Side-chain edits in a nanobody designed against a DUF3168 domain-containing protein

The target was a DUF3168 domain-containing protein from Burkholderiaceae, and the sequence used may represent a single domain of it. The binding site covered its N-terminal helix, the loops and short strand that follow, and residues near its C-terminus. All structures and outcomes described here were computed, and none was measured in an experiment.

Target sequence: MLEIALCAALDALADGRVFPDTAPEGVQRPFITFQAVGGQSNVVMAGPGEARNARVQINVWANTRLGAGALMERVRATVCDRTKAGSLNGTPIGEPDWLHEDDTDWYGSRMDFSLWYSLQPNA

Starting nanobody: QVQLVESGGGLVQAGGSLRLSCAASERTESIRFMGWFRQAPGKEREFVAAITWQDDETDYADSVKGRFTISRDNNKNTISLQMNSLKPEDTAVYYCAALVRDKKSDKYVFQRHWGQGTQVTVSS

Predicted structure:
Amino acid sequence: MLEIALCAALDALADGRVFPDTAPEGVQRPFITFQAVGGQSNVVMAGPGEARNARVQINVWANTRLGAGALMERVRATVCDRTKAGSLNGTPIGEPDWLHEDDTDWYGSRMDFSLWYSLQPNA
Amino acid sequence: QVQLVESGGGLVQAGGSLRLSCAASERTESIRFMGWFRQAPGKEREFVAAITWQDDETDYADSVKGRFTISRDNNKNTISLQMNSLKPEDTAVYYCAALVRDKKSDKYVFQRHWGQGTQVTVSS
Repeated sequence: MLEIALCAALDALADGRVFPDTAPEGVQRPFITFQAVGGQSNVVMAGPGEARNARVQINVWANTRLGAGALMERVRATVCDRTKAGSLNGTPIGEPDWLHEDDTDWYGSRMDFSLWYSLQPNA
Repeated sequence: QVQLVESGGGLVQAGGSLRLSCAASERTESIRFMGWFRQAPGKEREFVAAITWQDDETDYADSVKGRFTISRDNNKNTISLQMNSLKPEDTAVYYCAALVRDKKSDKYVFQRHWGQGTQVTVSS
């Protein structure tokens, strides 16, 4: 399952603060969110041991602009390096966007990835 | 808030087996997946295995594939990790983790066991 693979691969980068969709209120920084973005992925190979593809938006949030950038580079290196990504094989899509929350003065970075992952039936 | 209770660690010789268990204290519909992480001294925490609650999809770290098996009890909020052919490099503290729905925020939250974990020691 894609969410398992992402939580597992990214866990150490934010001390377990990895969340699908949105983070809980009051979460400590840094943290990471991810969501499968809409649209069709026509590159799906179904079956036991077969790879599937999804487009995933990953967002990181930190106390500083440099901190958010550094965290996103660690995310990219992690999901795009087969030795670190576990069951994932990622390719970045485009360049990172910069984010800033006016109310909290948090700095964020957003980047999309094309992620290949394997389905495993019951063990 | 979900509470995770782990058991089953211990000392075993290389080539031996252990079975870890983790019970979740709350409703099963609040859990999306559960799994195990481990941390050896001086190393970063690493993923071991996980299982989804709806369709029992599993995922394993490459270092444990073929040796470890994760399963869940259909009648309980419990997962088990059967660890066979244990090696000294499997020595670590093992932590249960879950992606659960938090009642306050109505969002999924990735939680790790809040405590000591369970020690697995594999002697050569």

Residues were numbered sequentially along each chain, without an antibody numbering scheme. Initially, nanobody F33, F37, F47 and A50 covered the target helix around I4, C7 and A8. Nanobody R32, R45 and R112 formed salt bridges with target E3, D11 and D15, respectively, and CDR3 lay along target F19 to A23. Every edit was made to the nanobody, and each variant was compared with its parent, the best design up to that point.

With T58A+F110Y swapped in, the nanobody was predicted to bind more strongly. In CDR3, F110 had packed on target C7 and D11, whereas Y110 lay against P20 and D21, a polar loop edge that may suit a hydroxyl-bearing ring. CDR2 position 58 only grazed the target's tail before and after. Nanobody V109 and Q111 also reached target P24, and R112 gained a hydrogen bond to the target G16 backbone, while K107 lost some contacts. Neither edit could be credited alone, and both were carried forward.

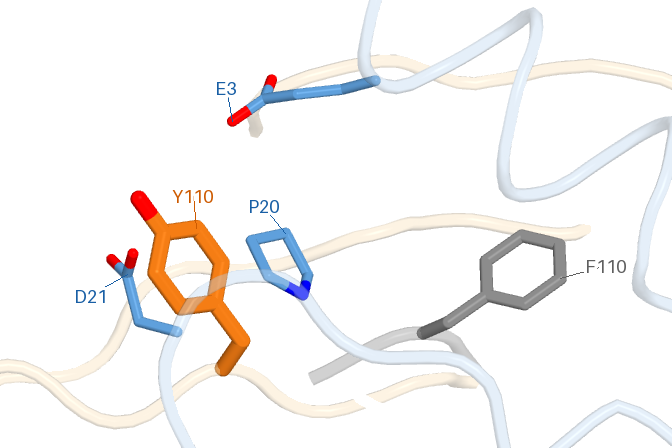
F110Y near target E3, P20 and D21, with the old binder laid onto the new pose, the old side chain in gray, the new one in orange and target residues in blue. Only one of the repeated predictions is pictured each time, with dashes for its possible hydrogen bonds; the text follows the consensus of the predictions, so the two can differ.

Set against this parent, D56T+A58T+Y110V was far inferior in predicted binding. The complex could not be modelled with confidence. D56 and A58 had merely brushed the target's tail, so removing the Y110 ring from target P20 and D21 was a plausible but unisolated cause.

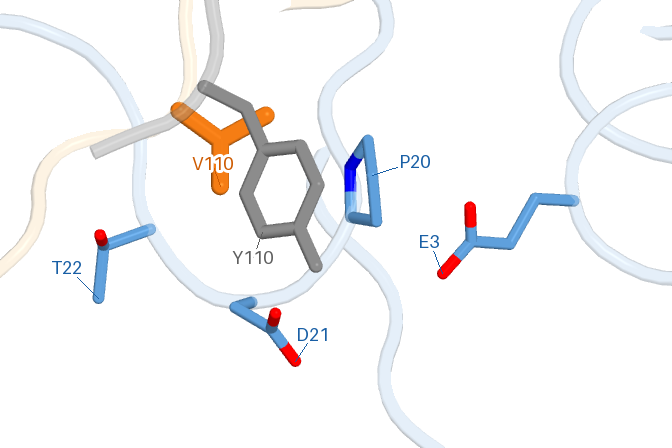
Y110V with target E3, P20, D21 and T22.

The predicted effect of D56G on affinity was detrimental. Both residues made only marginal contact with target N122, so the contacts did not explain the result. Glycine may have made CDR2 too flexible.

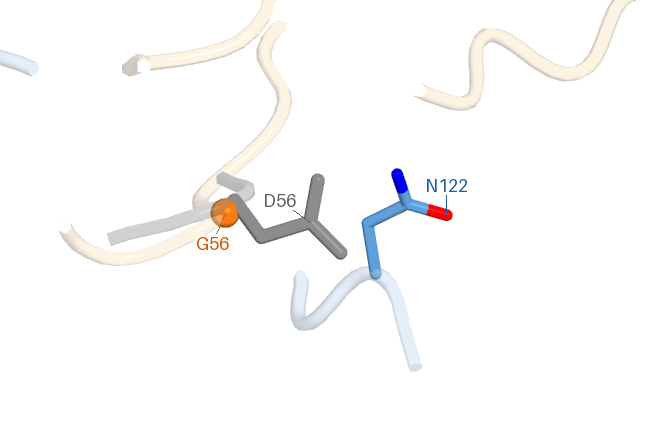
D56G beside target N122.

Introducing R32L+A58I+R112N gave a much weaker predicted binder. No reliable binding mode emerged. CDR1 R32 had paired with target E3, while R112 had paired with D11, packed on C7 and F19, and hydrogen-bonded to the backbone of G16 and V18. Losing two positive charges facing acidic residues probably mattered, although the bulkier residue at 58 may also have contributed.

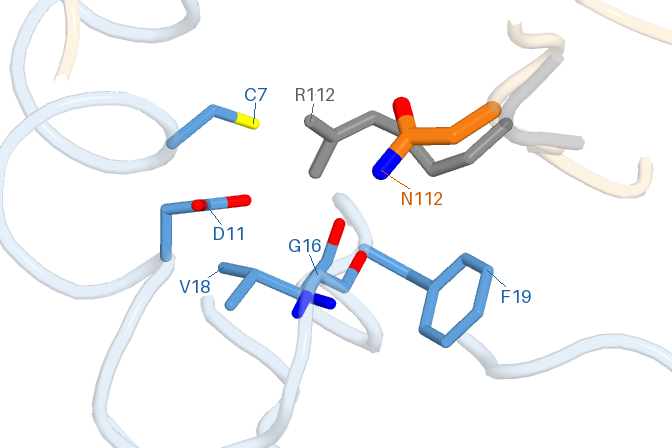
R112N, with the variant laid onto the earlier pose, among target C7, D11, G16, V18 and F19.

The A50W+L99W variant compared very poorly with the parent in modelled binding. Its position on the target was uncertain. A50 in CDR2 had packed against target I4, and L99 in CDR3 against E3 and P20. One or both of these sites probably lacked room for an indole ring.

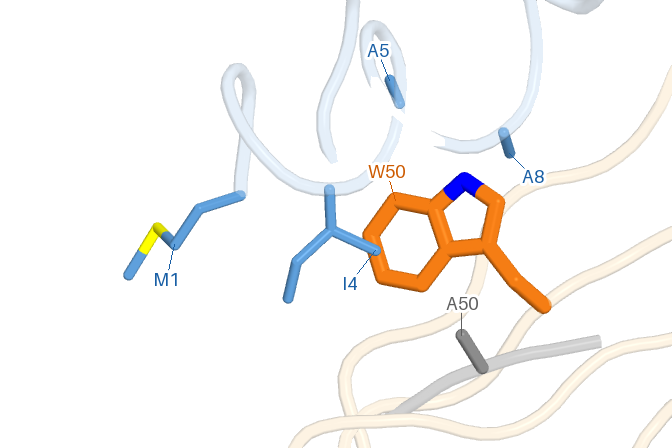
A50W facing target M1, I4, A5 and A8.

For D56L+A58D+D59G, the expected effect on affinity was unfavorable. D58 packed on target P121, but L56 had no persistent contact, and G59 only grazed M1 where D59 had hydrogen-bonded to S87. The lost polar bond may have outweighed the new packing.

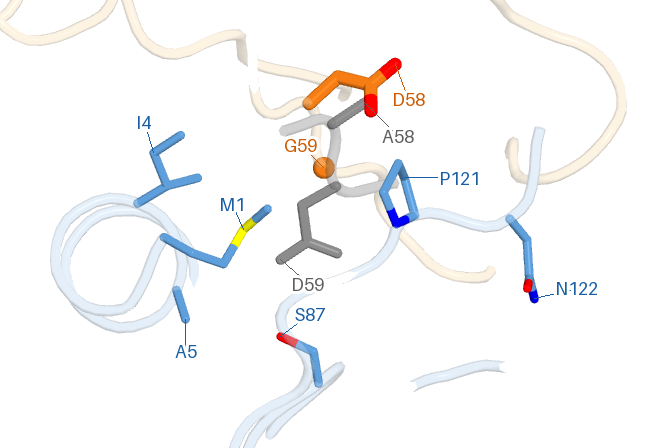
A58D and D59G with target M1, I4, A5, S87, P121 and N122.

Swapping in E57D+Y110F weakened predicted binding. CDR2 E57 had packed on target L119, whereas the shorter D57 only skimmed Q120 to N122. F110 kept the contact with target P20 but not D21. This was consistent with a role for the tyrosine hydroxyl, although either edit could have been responsible.

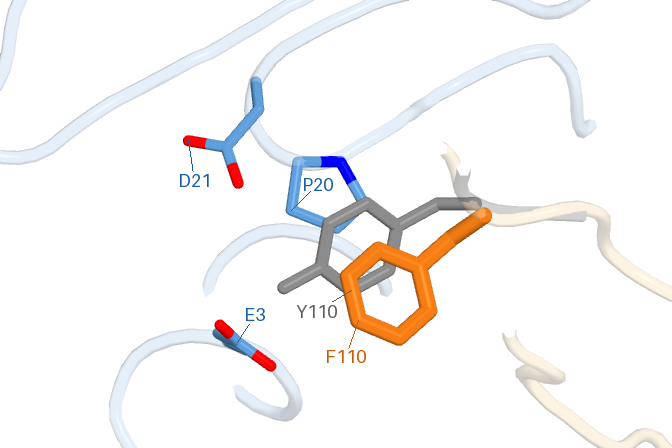
Y110F with target E3, P20 and D21.

When L99F was compared with the parent, its predicted binding was far worse. It could not be placed confidently on the target. Together with the earlier tryptophan variant, this single edit suggested that the space by target E3 and P20 accepted leucine but not a larger, rigid ring.

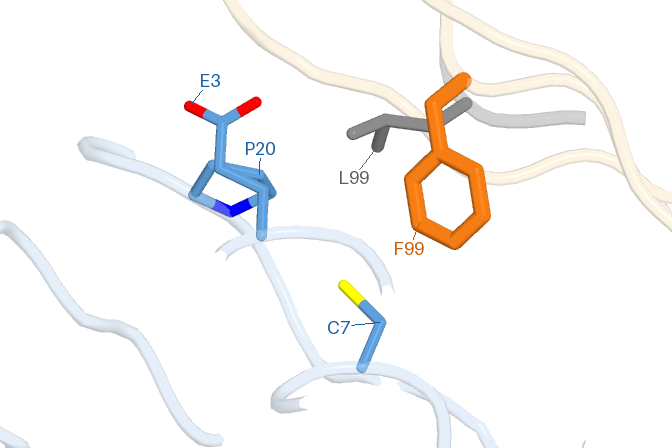
L99F near target E3, C7 and P20.

The computed effect of F33Y+Y110S+Q111D on affinity was strongly detrimental. No dependable pose was obtained. F33 had packed on target E3, I4 and C7, where an added hydroxyl could be costly to bury. Serine removed the ring that had covered target P20 and D21, and aspartate placed a charge where Q111 had met P24. These effects could not be separated.

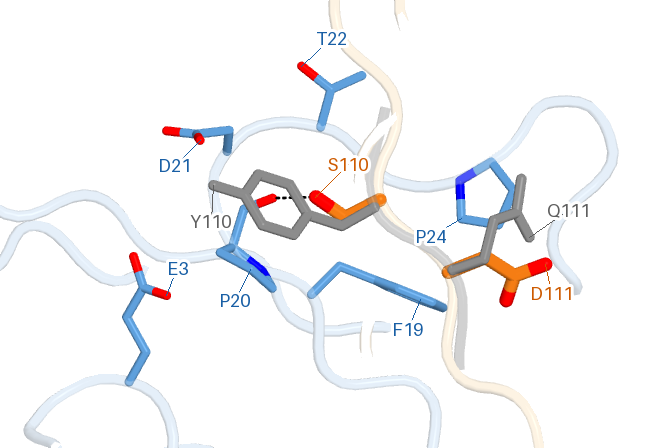
Y110S and Q111D with target E3, F19, P20, D21, T22 and P24.

With I51Y in place, the nanobody was predicted to be a far weaker binder. The model settled on no convincing complex, even though I51 had only lightly contacted target I4 and N122. Tyrosine may have crowded the base of CDR2 or the neighboring target tail.

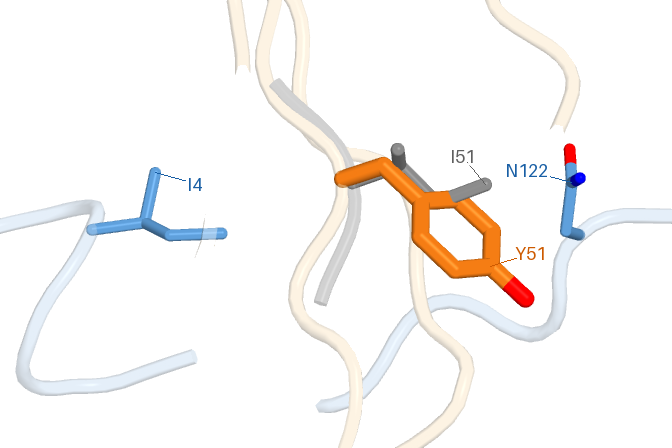
I51Y, with the variant laid onto the earlier pose, near target I4 and N122.

Measured only by its predicted binding, the E57L variant was superior to the parent. E57 had packed on target L119, and L57 packed on P121. A nonpolar side chain probably suited this leucine and proline patch better than a carboxylate, which is costly to strip of water. Salt bridges also appeared from framework E44 to target R74 and from framework R45 to target D15. E57L was carried forward.

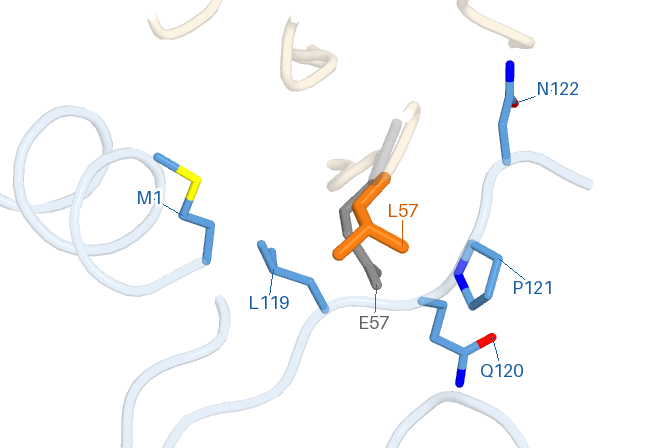
E57L with target M1, L119, Q120, P121 and N122.

The effect of I51T on predicted affinity was negative. In the new parent I51 packed on target N122. T51 hydrogen-bonded to that residue instead, as did nanobody D56, while the bridge from R45 to target D15 disappeared. The added hydrogen bonds apparently did not make up for the changes, perhaps because isoleucine supported CDR2 better.

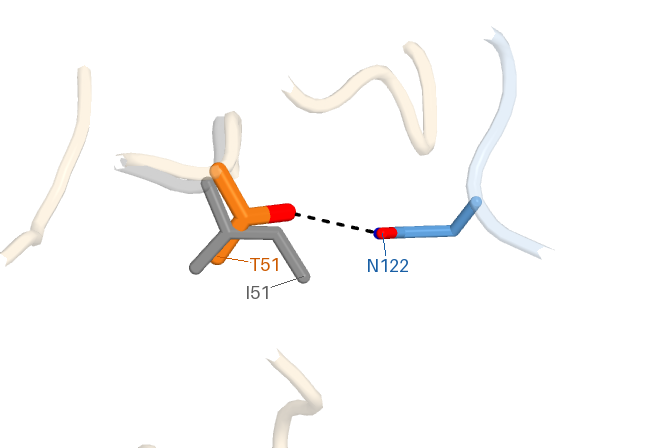
I51T beside target N122.

Substituting Q111D+R112K left a weaker predicted binder. Position 111 still packed on target P24. K112 retained the bonds to target D11 and G16, but lost the V18 hydrogen bond and the packing on C7 and F19, suggesting that charge alone could not replace arginine's broad guanidinium group. Nanobody R32 and V109 gained packing, but the framework salt bridges to target R74 and D15 were lost.

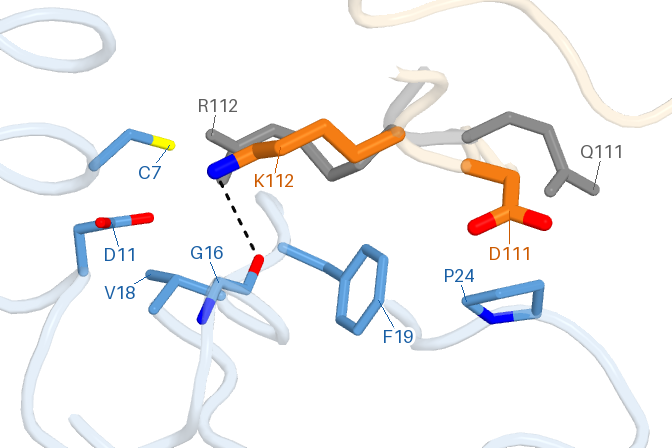
R112K and Q111D with target C7, D11, G16, V18, F19 and P24.

Against the parent, T52M+D106G+Q111D showed superior predicted binding. In CDR2, T52 had packed on target M1, whereas the longer, nonpolar M52 reached I4 on the helix. Position 106 made no lasting contact either way, D111 stayed on target P24, and L99 lost its contact with target E3. Methionine was a plausible but unisolated source of the gain. The tolerance of D111 here also pointed to R112K as the liability in the preceding variant. All three edits were carried forward.

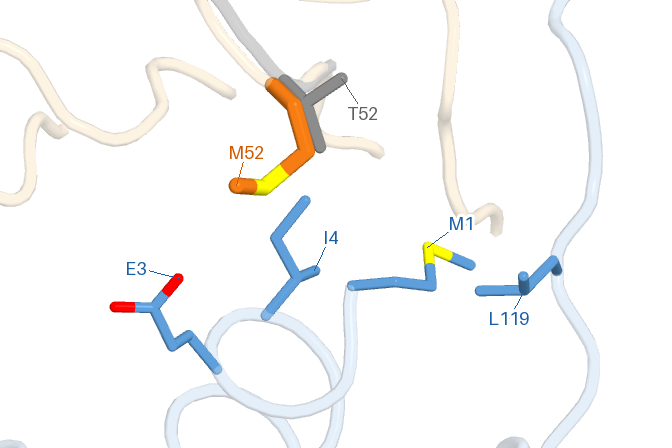
T52M with target M1, E3, I4 and L119.

The expected effect of I51G+K107Q on affinity was severely detrimental. The binding mode became uncertain. K107 had no stable target contact in the parent, whereas I51 packed on target N122. Given the tyrosine and threonine results, position 51 was the likelier cause and seemed to need a medium-sized hydrophobic residue.

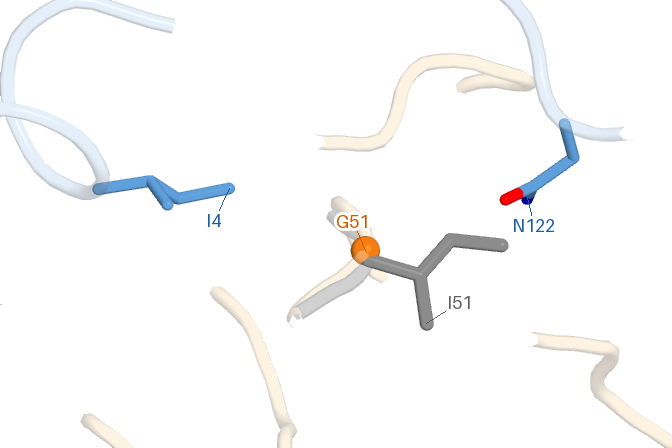
I51G near target I4 and N122.

Swapping in F33Y+D56T+Y110S made the nanobody a much weaker binder in the prediction. It had no trustworthy placement. The edits again altered F33 on the target helix and removed the ring from target P20 and D21. D56 had bonded to target N122 backbone to backbone, which threonine could in principle also do, so the aromatic positions were the likelier causes.

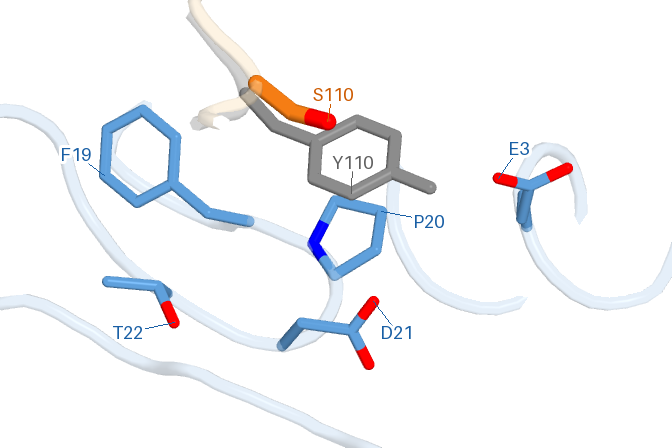
Y110S, with the variant laid onto the earlier pose, beside target E3, F19, P20, D21 and T22.

The L99F+Y110G variant fell far below the parent in predicted binding. No confident complex was found. Both original residues had packed on target P20. Because L99F had already been very damaging alone, the result said little about glycine at 110.

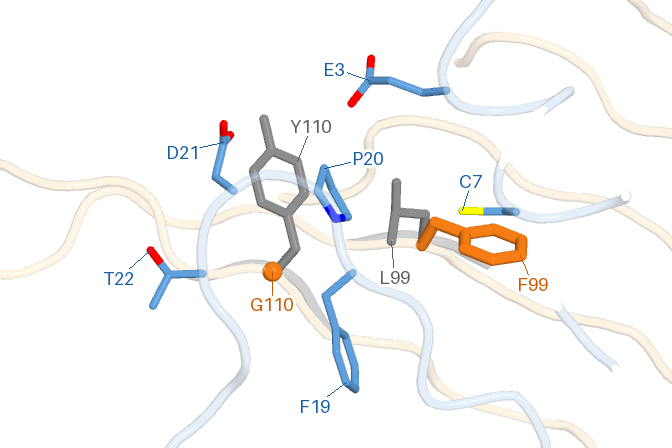
Y110G and L99F with target E3, C7, F19, P20, D21 and T22.

The best design carried T52M+L57 in place of the original CDR2 residues T52 and E57, together with T58A+D106G+F110Y+Q111D. It was predicted to bind far better than the starting nanobody, with moderate confidence in the modelled interface.

Final nanobody: QVQLVESGGGLVQAGGSLRLSCAASERTESIRFMGWFRQAPGKEREFVAAIMWQDDLADYADSVKGRFTISRDNNKNTISLQMNSLKPEDTAVYYCAALVRDKKSGKYVYDRHWGQGTQVTVSS

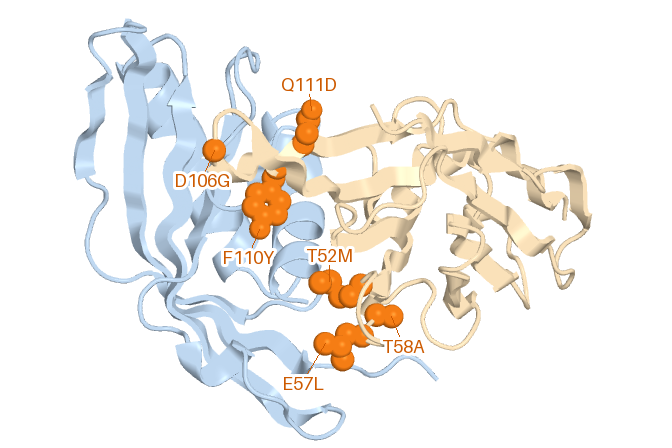
The final complex, with the target in pale blue, the binder in pale orange and side chains that differ from the start as orange spheres.

Overall, the predictions favored nonpolar coverage of the target helix by nanobody F33, F37, F47, a small A50 and M52, flanked by R32 at target E3 and R45 at target D11. In CDR3 they favored arginine at 112, which engaged target D11, C7, F19 and the nearby backbone, and leucine at 99 with tyrosine at 110 over target P20. At the target's tail they favored L57 against M1, L119 and P121, I51 against N122, and A58, whose backbone bonded to Q120, with aspartates kept at 56 and 59, the latter bonding to target S87. The best-supported choices to avoid were an aromatic ring at 99, tyrosine or threonine at 51, and glycine at 56. Small residues at 110, tyrosine at 33, tryptophan at 50 and replacements for R32 or R112 also accompanied weaker predicted binding, but were tested only alongside other edits.